# Changing a minibinder against a Bacteroidota PIN domain nuclease

The target is a PIN domain nuclease from Bacteroidota, or possibly one domain of it: MKDKIFIDSNVLIYLASEQDLKKKSIVTGLMDKHFTKIVISTQVLGELFTVLKRKTNLSSEEISQITIKYSDEFFVENIERQNFIKAIDLHLKYQFSYYDSLIIASALIANCKELYSEDMSHNQLIDKKLTIINPFRN

The starting design is a minibinder of 68 residues: QNNEEKIALYKFMLRIVDPLRYILRRIYKAAERPDSPFVDPIERIVNPIMRLLTFLDEALLKEIEKLR

Modelled complex:
Amino acid sequence: MKDKIFIDSNVLIYLASEQDLKKKSIVTGLMDKHFTKIVISTQVLGELFTVLKRKTNLSSEEISQITIKYSDEFFVENIERQNFIKAIDLHLKYQFSYYDSLIIASALIANCKELYSEDMSHNQLIDKKLTIINPFRN
Amino acid sequence: QNNEEKIALYKFMLRIVDPLRYILRRIYKAAERPDSPFVDPIERIVNPIMRLLTFLDEALLKEIEKLR
């Protein structure tokens, strides 16, 4: 039985934008390996929407179609009060930013074993349950 | 010239397999439930297909790198 993985917006962007084919291939391969167990959150979708709007020439309609497509395709953790409370605990314990702590909290609540993110620590184990991985580092 | 045409073809081939990934994920997500008898059989069919798609992507990217 394959473990669930959580994909942060800064990794998912490489699947959506096609600006870096090497990184897109790495993310696609990761997602093929974990095909049935990919989790994102409503925060990830909102952050992806914002980054695509800022960094591409895509219209809001095109970006909406991309983000809605991913929300249909992947498992989506909704951000609820328990996610907020856990994020505060992680922020105080590990000193990640609040929004990074909310990503980590959502991955923990969804019972993911790995969180893939480009901008956080690499190979850090959180609460003995979740390993943060940069998929572009060794 | 010929290299540029080959690179464009390989990039096109990389893009046309994405609809299959989407459809397969949607089928799995729709079948996934507590106590579903279909999850394990679907994974047994889907996993070899996904490994093949990963292999094809890696092969196409290698060919693109050779032509640059």

The site on the target combines the aromatic rings of F35, F74 and F75 with the acidic side chains of D32, D72 and E73. The binder lays two helices across it, the second reaching as far as target L21 and S25. All structures and binding effects here are computed predictions, not experimental findings.

Each mutant is made from the working design, the best one so far, and replaces it only if predicted to bind better.

## E32A

What happens when binder E32, in a loop, shrinks to alanine? Predicted binding stays about the same. The glutamate rests against target F75, whereas alanine only grazes it. Elsewhere, binder R15 gains a salt bridge to target E18, so the loop contact may be minor or its loss offset.

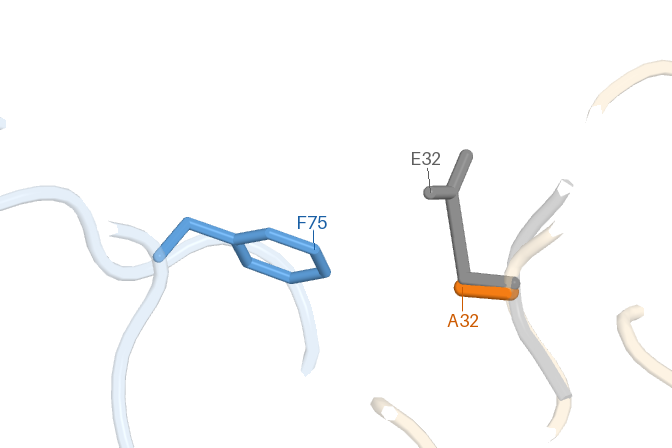
E32A beside target F75, with the old side chain in gray, the new one in orange and the target residue in blue. The close-ups each come from a single predicted structure, whose polar contacts are dashed; the text follows the consensus of the predictions, so the two can differ.

## M50F

Does phenylalanine serve better than methionine at binder position 50, in the second helix? It makes little difference to predicted binding. Both side chains lie against target D32 and F35. Binder N47 gains contact with F35 while binder L24 and R25 lose it, suggesting that the ring merely redistributes the packing.

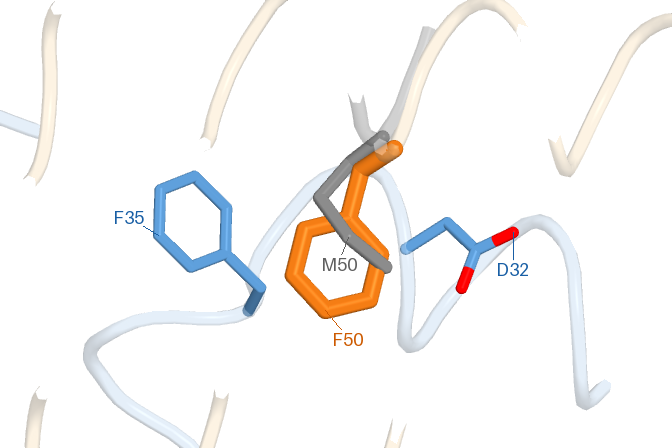
M50F with target D32 and F35.

## T54S

What if binder T54, a turn further along, becomes serine? Binding is predicted to be essentially unchanged. Serine lacks threonine's methyl group but keeps the hydroxyl and the hydrogen bond to target D32, which probably explains the tolerance.

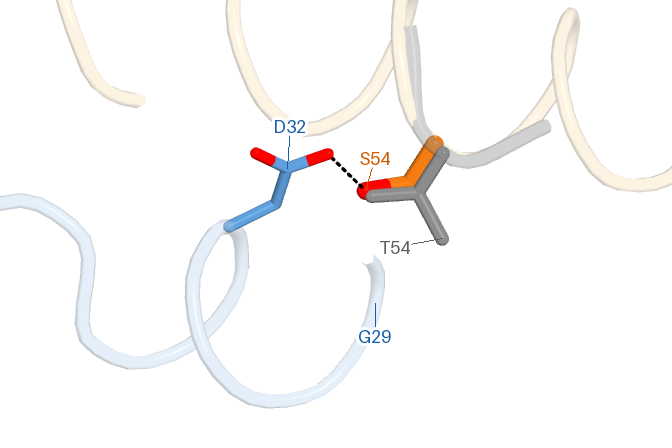
T54S with target G29 and D32.

## T54N

How does asparagine fare in the same place? This change is predicted to weaken binding. Threonine hydrogen-bonds to target D32, but the mutant cannot be placed reliably on the target, so its contacts are unknown. An amide reaches further than a hydroxyl and may not fit the geometry that threonine and serine share.

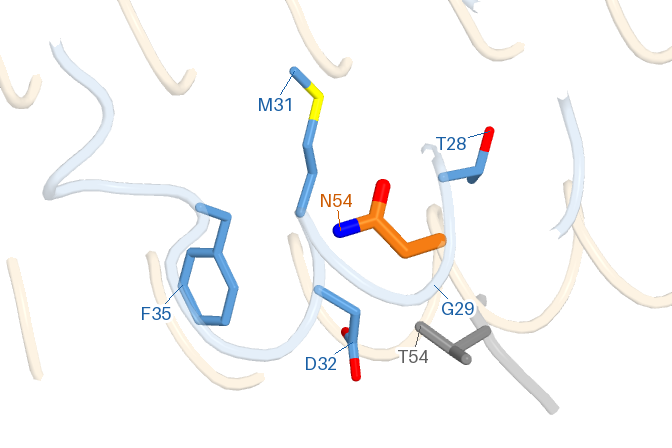
T54N among target T28, G29, M31, D32 and F35.

## P19D

What follows from replacing binder P19, in the first helix, with aspartate? The change is predicted to strengthen binding, and this mutant becomes the working design. Neither residue touches the target consistently, so contacts do not explain the gain. Proline cannot donate a backbone hydrogen bond, and removing it may steady the helix.

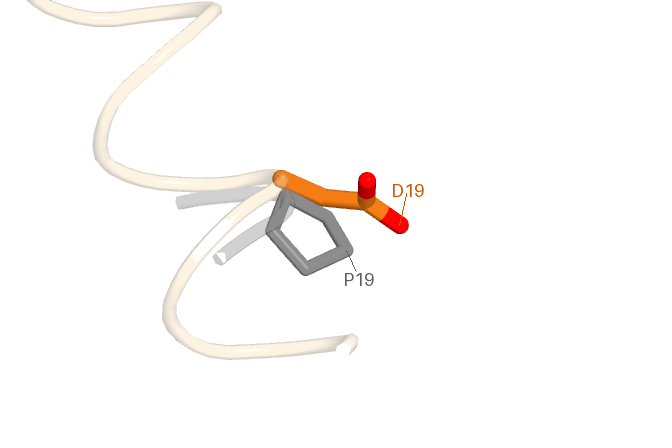
P19D, with no target residue near enough to draw.

## R21L/V46F

Suppose binder R21 becomes leucine and V46 becomes phenylalanine: how does the design respond? The pair is predicted to weaken binding greatly. In the working design, R21 forms a salt bridge with target D32 and V46 sits against target F35; the mutant has no dependable bound arrangement. Lost charge pairing or crowding by the new ring could be responsible, and this mutant cannot separate them.

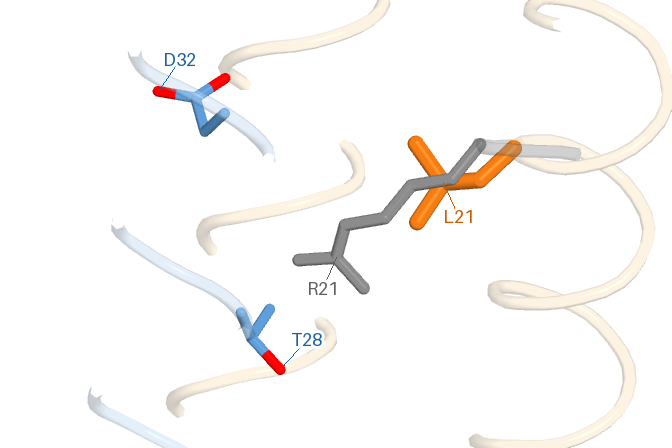
R21L with target T28 and D32.

## R25K

Can lysine stand in for binder R25, in the first helix? No, it is predicted to weaken binding severely. The arginine pairs with target D32 and E73, hydrogen-bonds to the backbone of target M31 and F35, and lies against F35, E73 and F74. The mutant's placement is uncertain. Lysine keeps the charge, so the likely loss is arginine's flat guanidinium group, which can serve several partners at once.

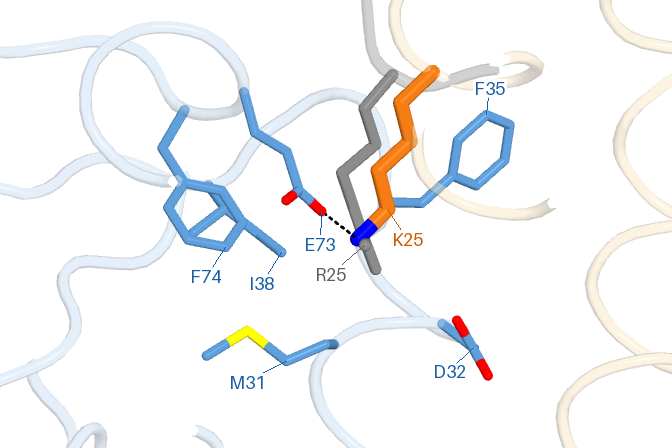
R25K among target M31, D32, F35, I38, E73 and F74.

## R21L/T54S

What happens when binder R21L comes with T54S? This combination is predicted to weaken binding sharply. Both original residues engage target D32, and no trustworthy complex emerges once they change. Since T54S alone is tolerated in the starting design, suspicion falls on R21L, although a joint effect remains possible.

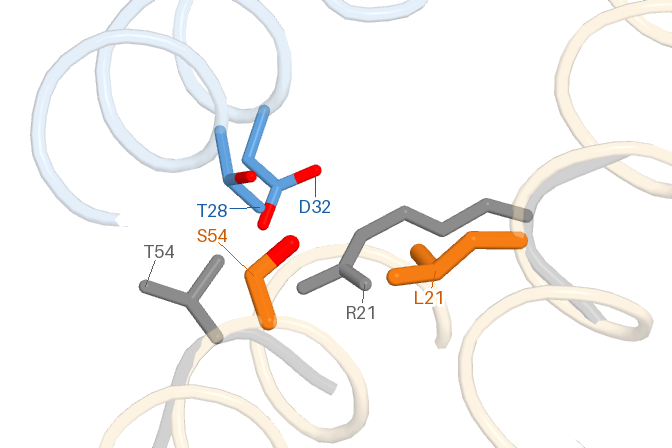
R21L/T54S laid onto the earlier design's pose, with target T28 and D32.

## R15S/M50F

Does M50F behave differently alongside binder R15S? Predicted binding again holds about level. Position 15, in the first helix, has no lasting target contact as either residue, and F50 meets target D32 and F35 as methionine does. Binder Y22 gains contact with target D72 while binder R25 loses its packing against F35, perhaps an even trade.

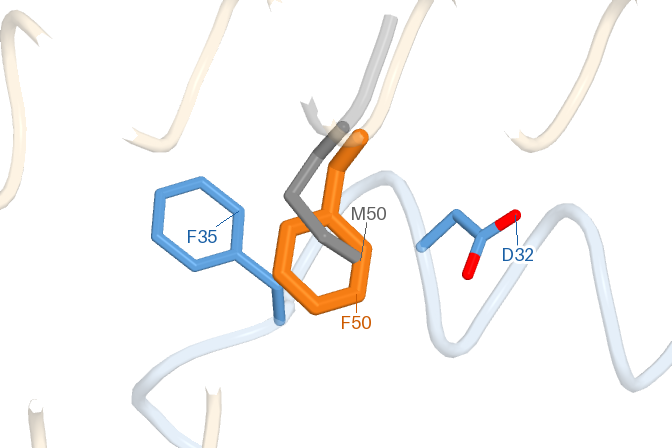
M50F beside target D32 and F35.

## R21E

What does reversing the charge of binder R21 do? Glutamate is predicted to weaken binding. It puts an acid where arginine pairs with target D32, so repulsion is a plausible cause, though the modelled complex is too uncertain to show it.

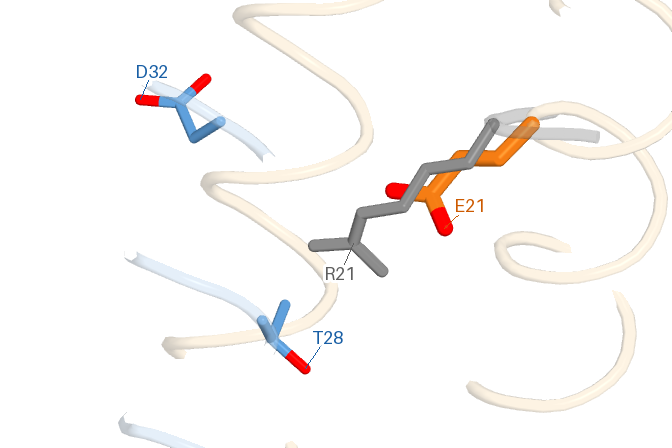
R21E with target T28 and D32.

## Y28L

Is leucine a match for binder Y28, late in the first helix? The swap is predicted to weaken binding. Tyrosine spreads over target T36 and F75 and hydrogen-bonds to target K37. Leucine offers neither the broad ring nor the hydroxyl, which may be why the mutant finds no well-defined position on the target.

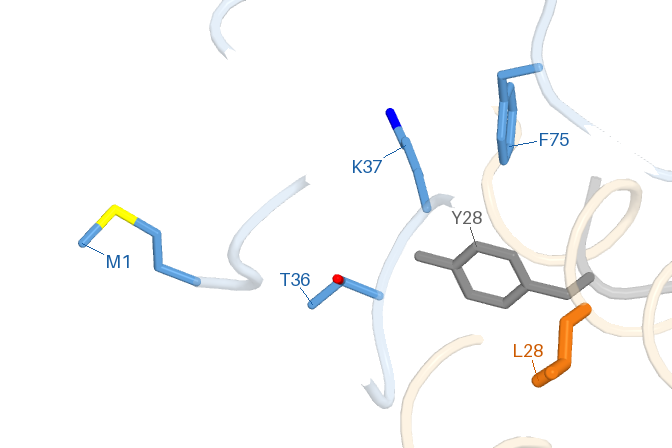
Y28L among target M1, T36, K37 and F75.

## N47S

How much does shortening binder N47 to serine matter? Predicted binding hardly moves. This second-helix asparagine has no consistent target partner, and serine only brushes target F35. Binder R25 loses its contacts with F35 and binder Y28 its hydrogen bond to target K37, which suggests that these particular interactions are dispensable.

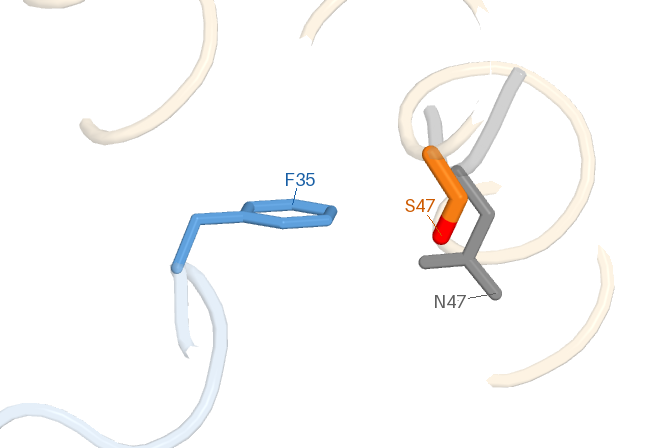
N47S beside target F35.

## R21K

What if binder R21 becomes lysine, keeping its charge? This is predicted to weaken binding. Lysine retains both the packing and the salt bridge with target D32, and binder K11 and R68 even gain contacts, so the contacts leave the result unexplained. Arginine's reach and shape may matter here as well as its charge.

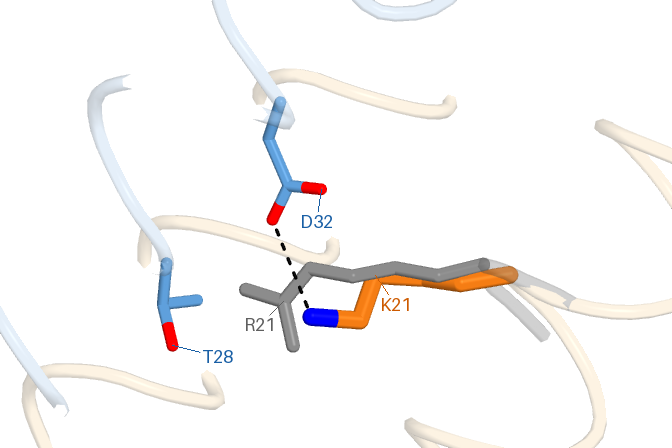
R21K with target T28 and D32.

## V17L

What comes of exchanging binder V17, in the first helix, for leucine? The change is predicted to strengthen binding and joins P19D in the working design. Neither side chain has a steady partner on the target. Binder K29 gains packing against target D72, while binder R25 and Y28 lose links to target D32 and K37 respectively, offering no clear explanation. Leucine favors helices more than the β-branched valine does, so it may support the binder's fold.

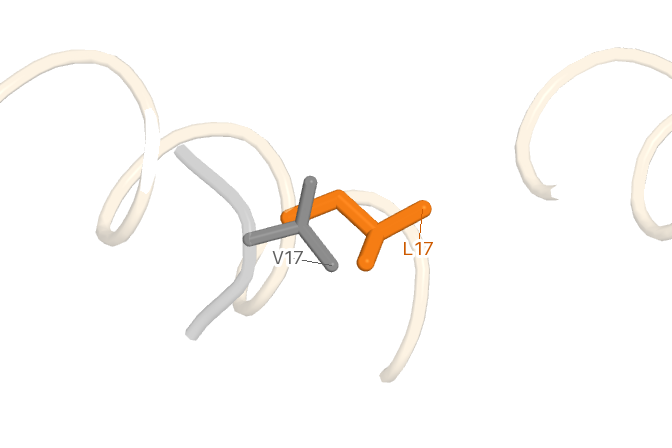
V17L, with no target residue close enough to be shown.

## D57T

How does threonine do in place of binder D57, in the second helix? It is predicted to strengthen binding and is carried forward. Aspartate scarcely reaches target T28, whereas threonine settles against it. The change also removes a negative charge that, in the starting design, lies near target D32. Better packing and less repulsion may both help, as may a new salt bridge between binder K11 and target E18.

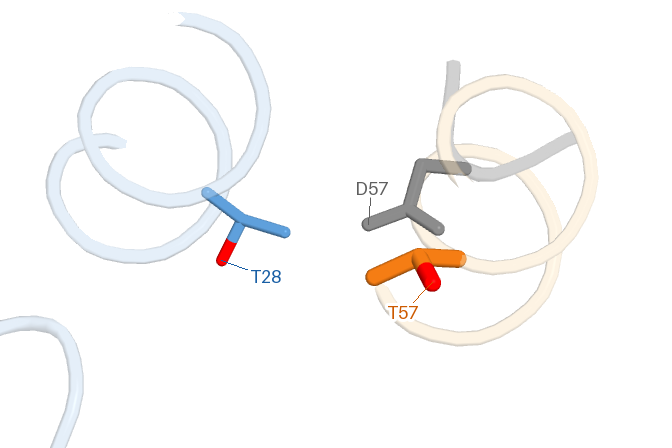
D57T beside target T28.

## K29F/M50W

What happens with an aromatic residue in each binder helix, at K29 and M50? Together they are predicted to weaken binding drastically. K29 hydrogen-bonds to the backbone of target D72 and F74 and leans on F75, while M50 covers target D32 and F35. The mutant yields no convincing complex. Phenylalanine cannot make lysine's side-chain hydrogen bonds and tryptophan may be too bulky, but neither change can be singled out.

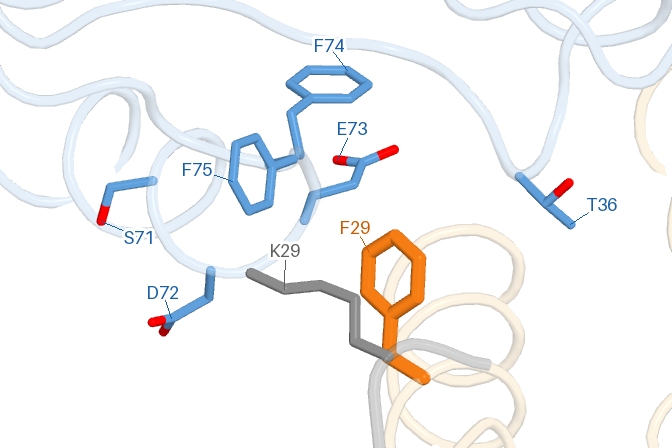
K29F among target T36, S71, D72, E73, F74 and F75.

## V46L/E58Q

What do V46L and E58Q, both in the binder's second helix, do together? They are predicted to strengthen binding, and both enter the working design. Leucine keeps valine's contact with target F35. Where glutamate only skims target S25, glutamine nestles against it and hydrogen-bonds to its side chain and backbone. An amide can donate hydrogen bonds that a carboxylate cannot, an appealing explanation, but the leucine may also contribute.

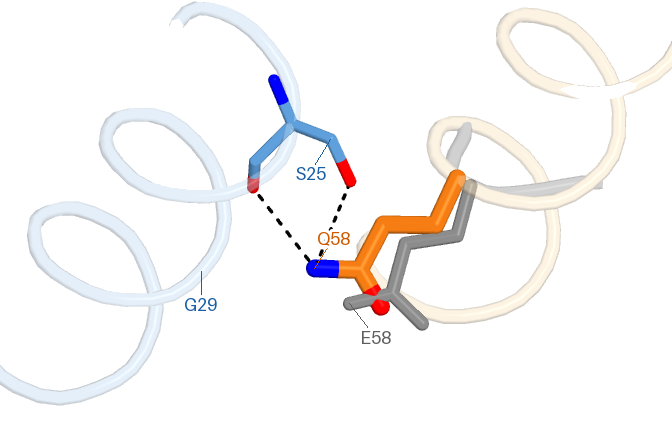
E58Q with target S25 and G29.

## V17L/P19D/V46L/D57T/E58Q

The best design overall has this sequence: QNNEEKIALYKFMLRILDDLRYILRRIYKAAERPDSPFVDPIERILNPIMRLLTFLTQALLKEIEKLR

Together, its changes are predicted to strengthen binding greatly over the start, and its interface is modelled with confidence. In this complex, binder D19 also forms a salt bridge with target K69, a contact not evident when that change is first made.

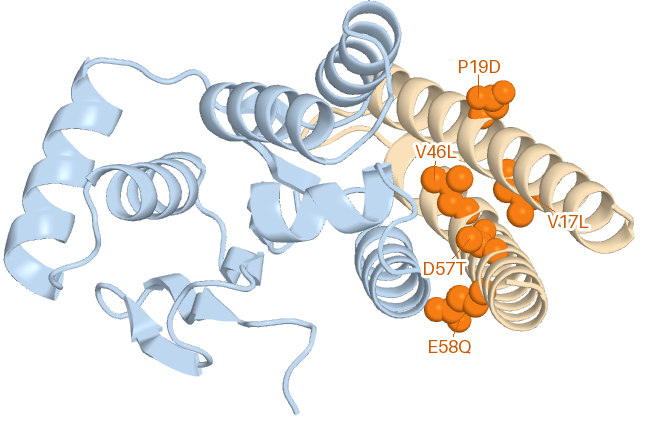
The whole final complex, with the target in pale blue, the binder in pale orange and the side chains that differ from the start as orange spheres.

## What this target wants from a binder

The predictions favor a first helix that meets the target's acidic and aromatic patch with arginine at binder positions 21 and 25, paired in the final complex with target D32 and E73. Lysine is not an adequate substitute at either. They also favor tyrosine over leucine at 28, against target T36, and probably lysine at 29, which bonds to the target backbone. Leucine at 17 and aspartate at 19 are preferred, possibly because they support the helix.

Along the second helix, the predictions favor moderately sized hydrophobic side chains around target F35: leucine at 46, and methionine or phenylalanine at 50. A small hydroxyl side chain suits position 54, facing target D32. Neutral polar residues suit 57 and 58, facing target T28 and S25, although the evidence for 58 is shared with 46.

The predictions argue against replacing either arginine, putting leucine at 28 or putting asparagine at 54. Phenylalanine at 29 or 46 and tryptophan at 50 also call for caution, though each is seen only alongside another change.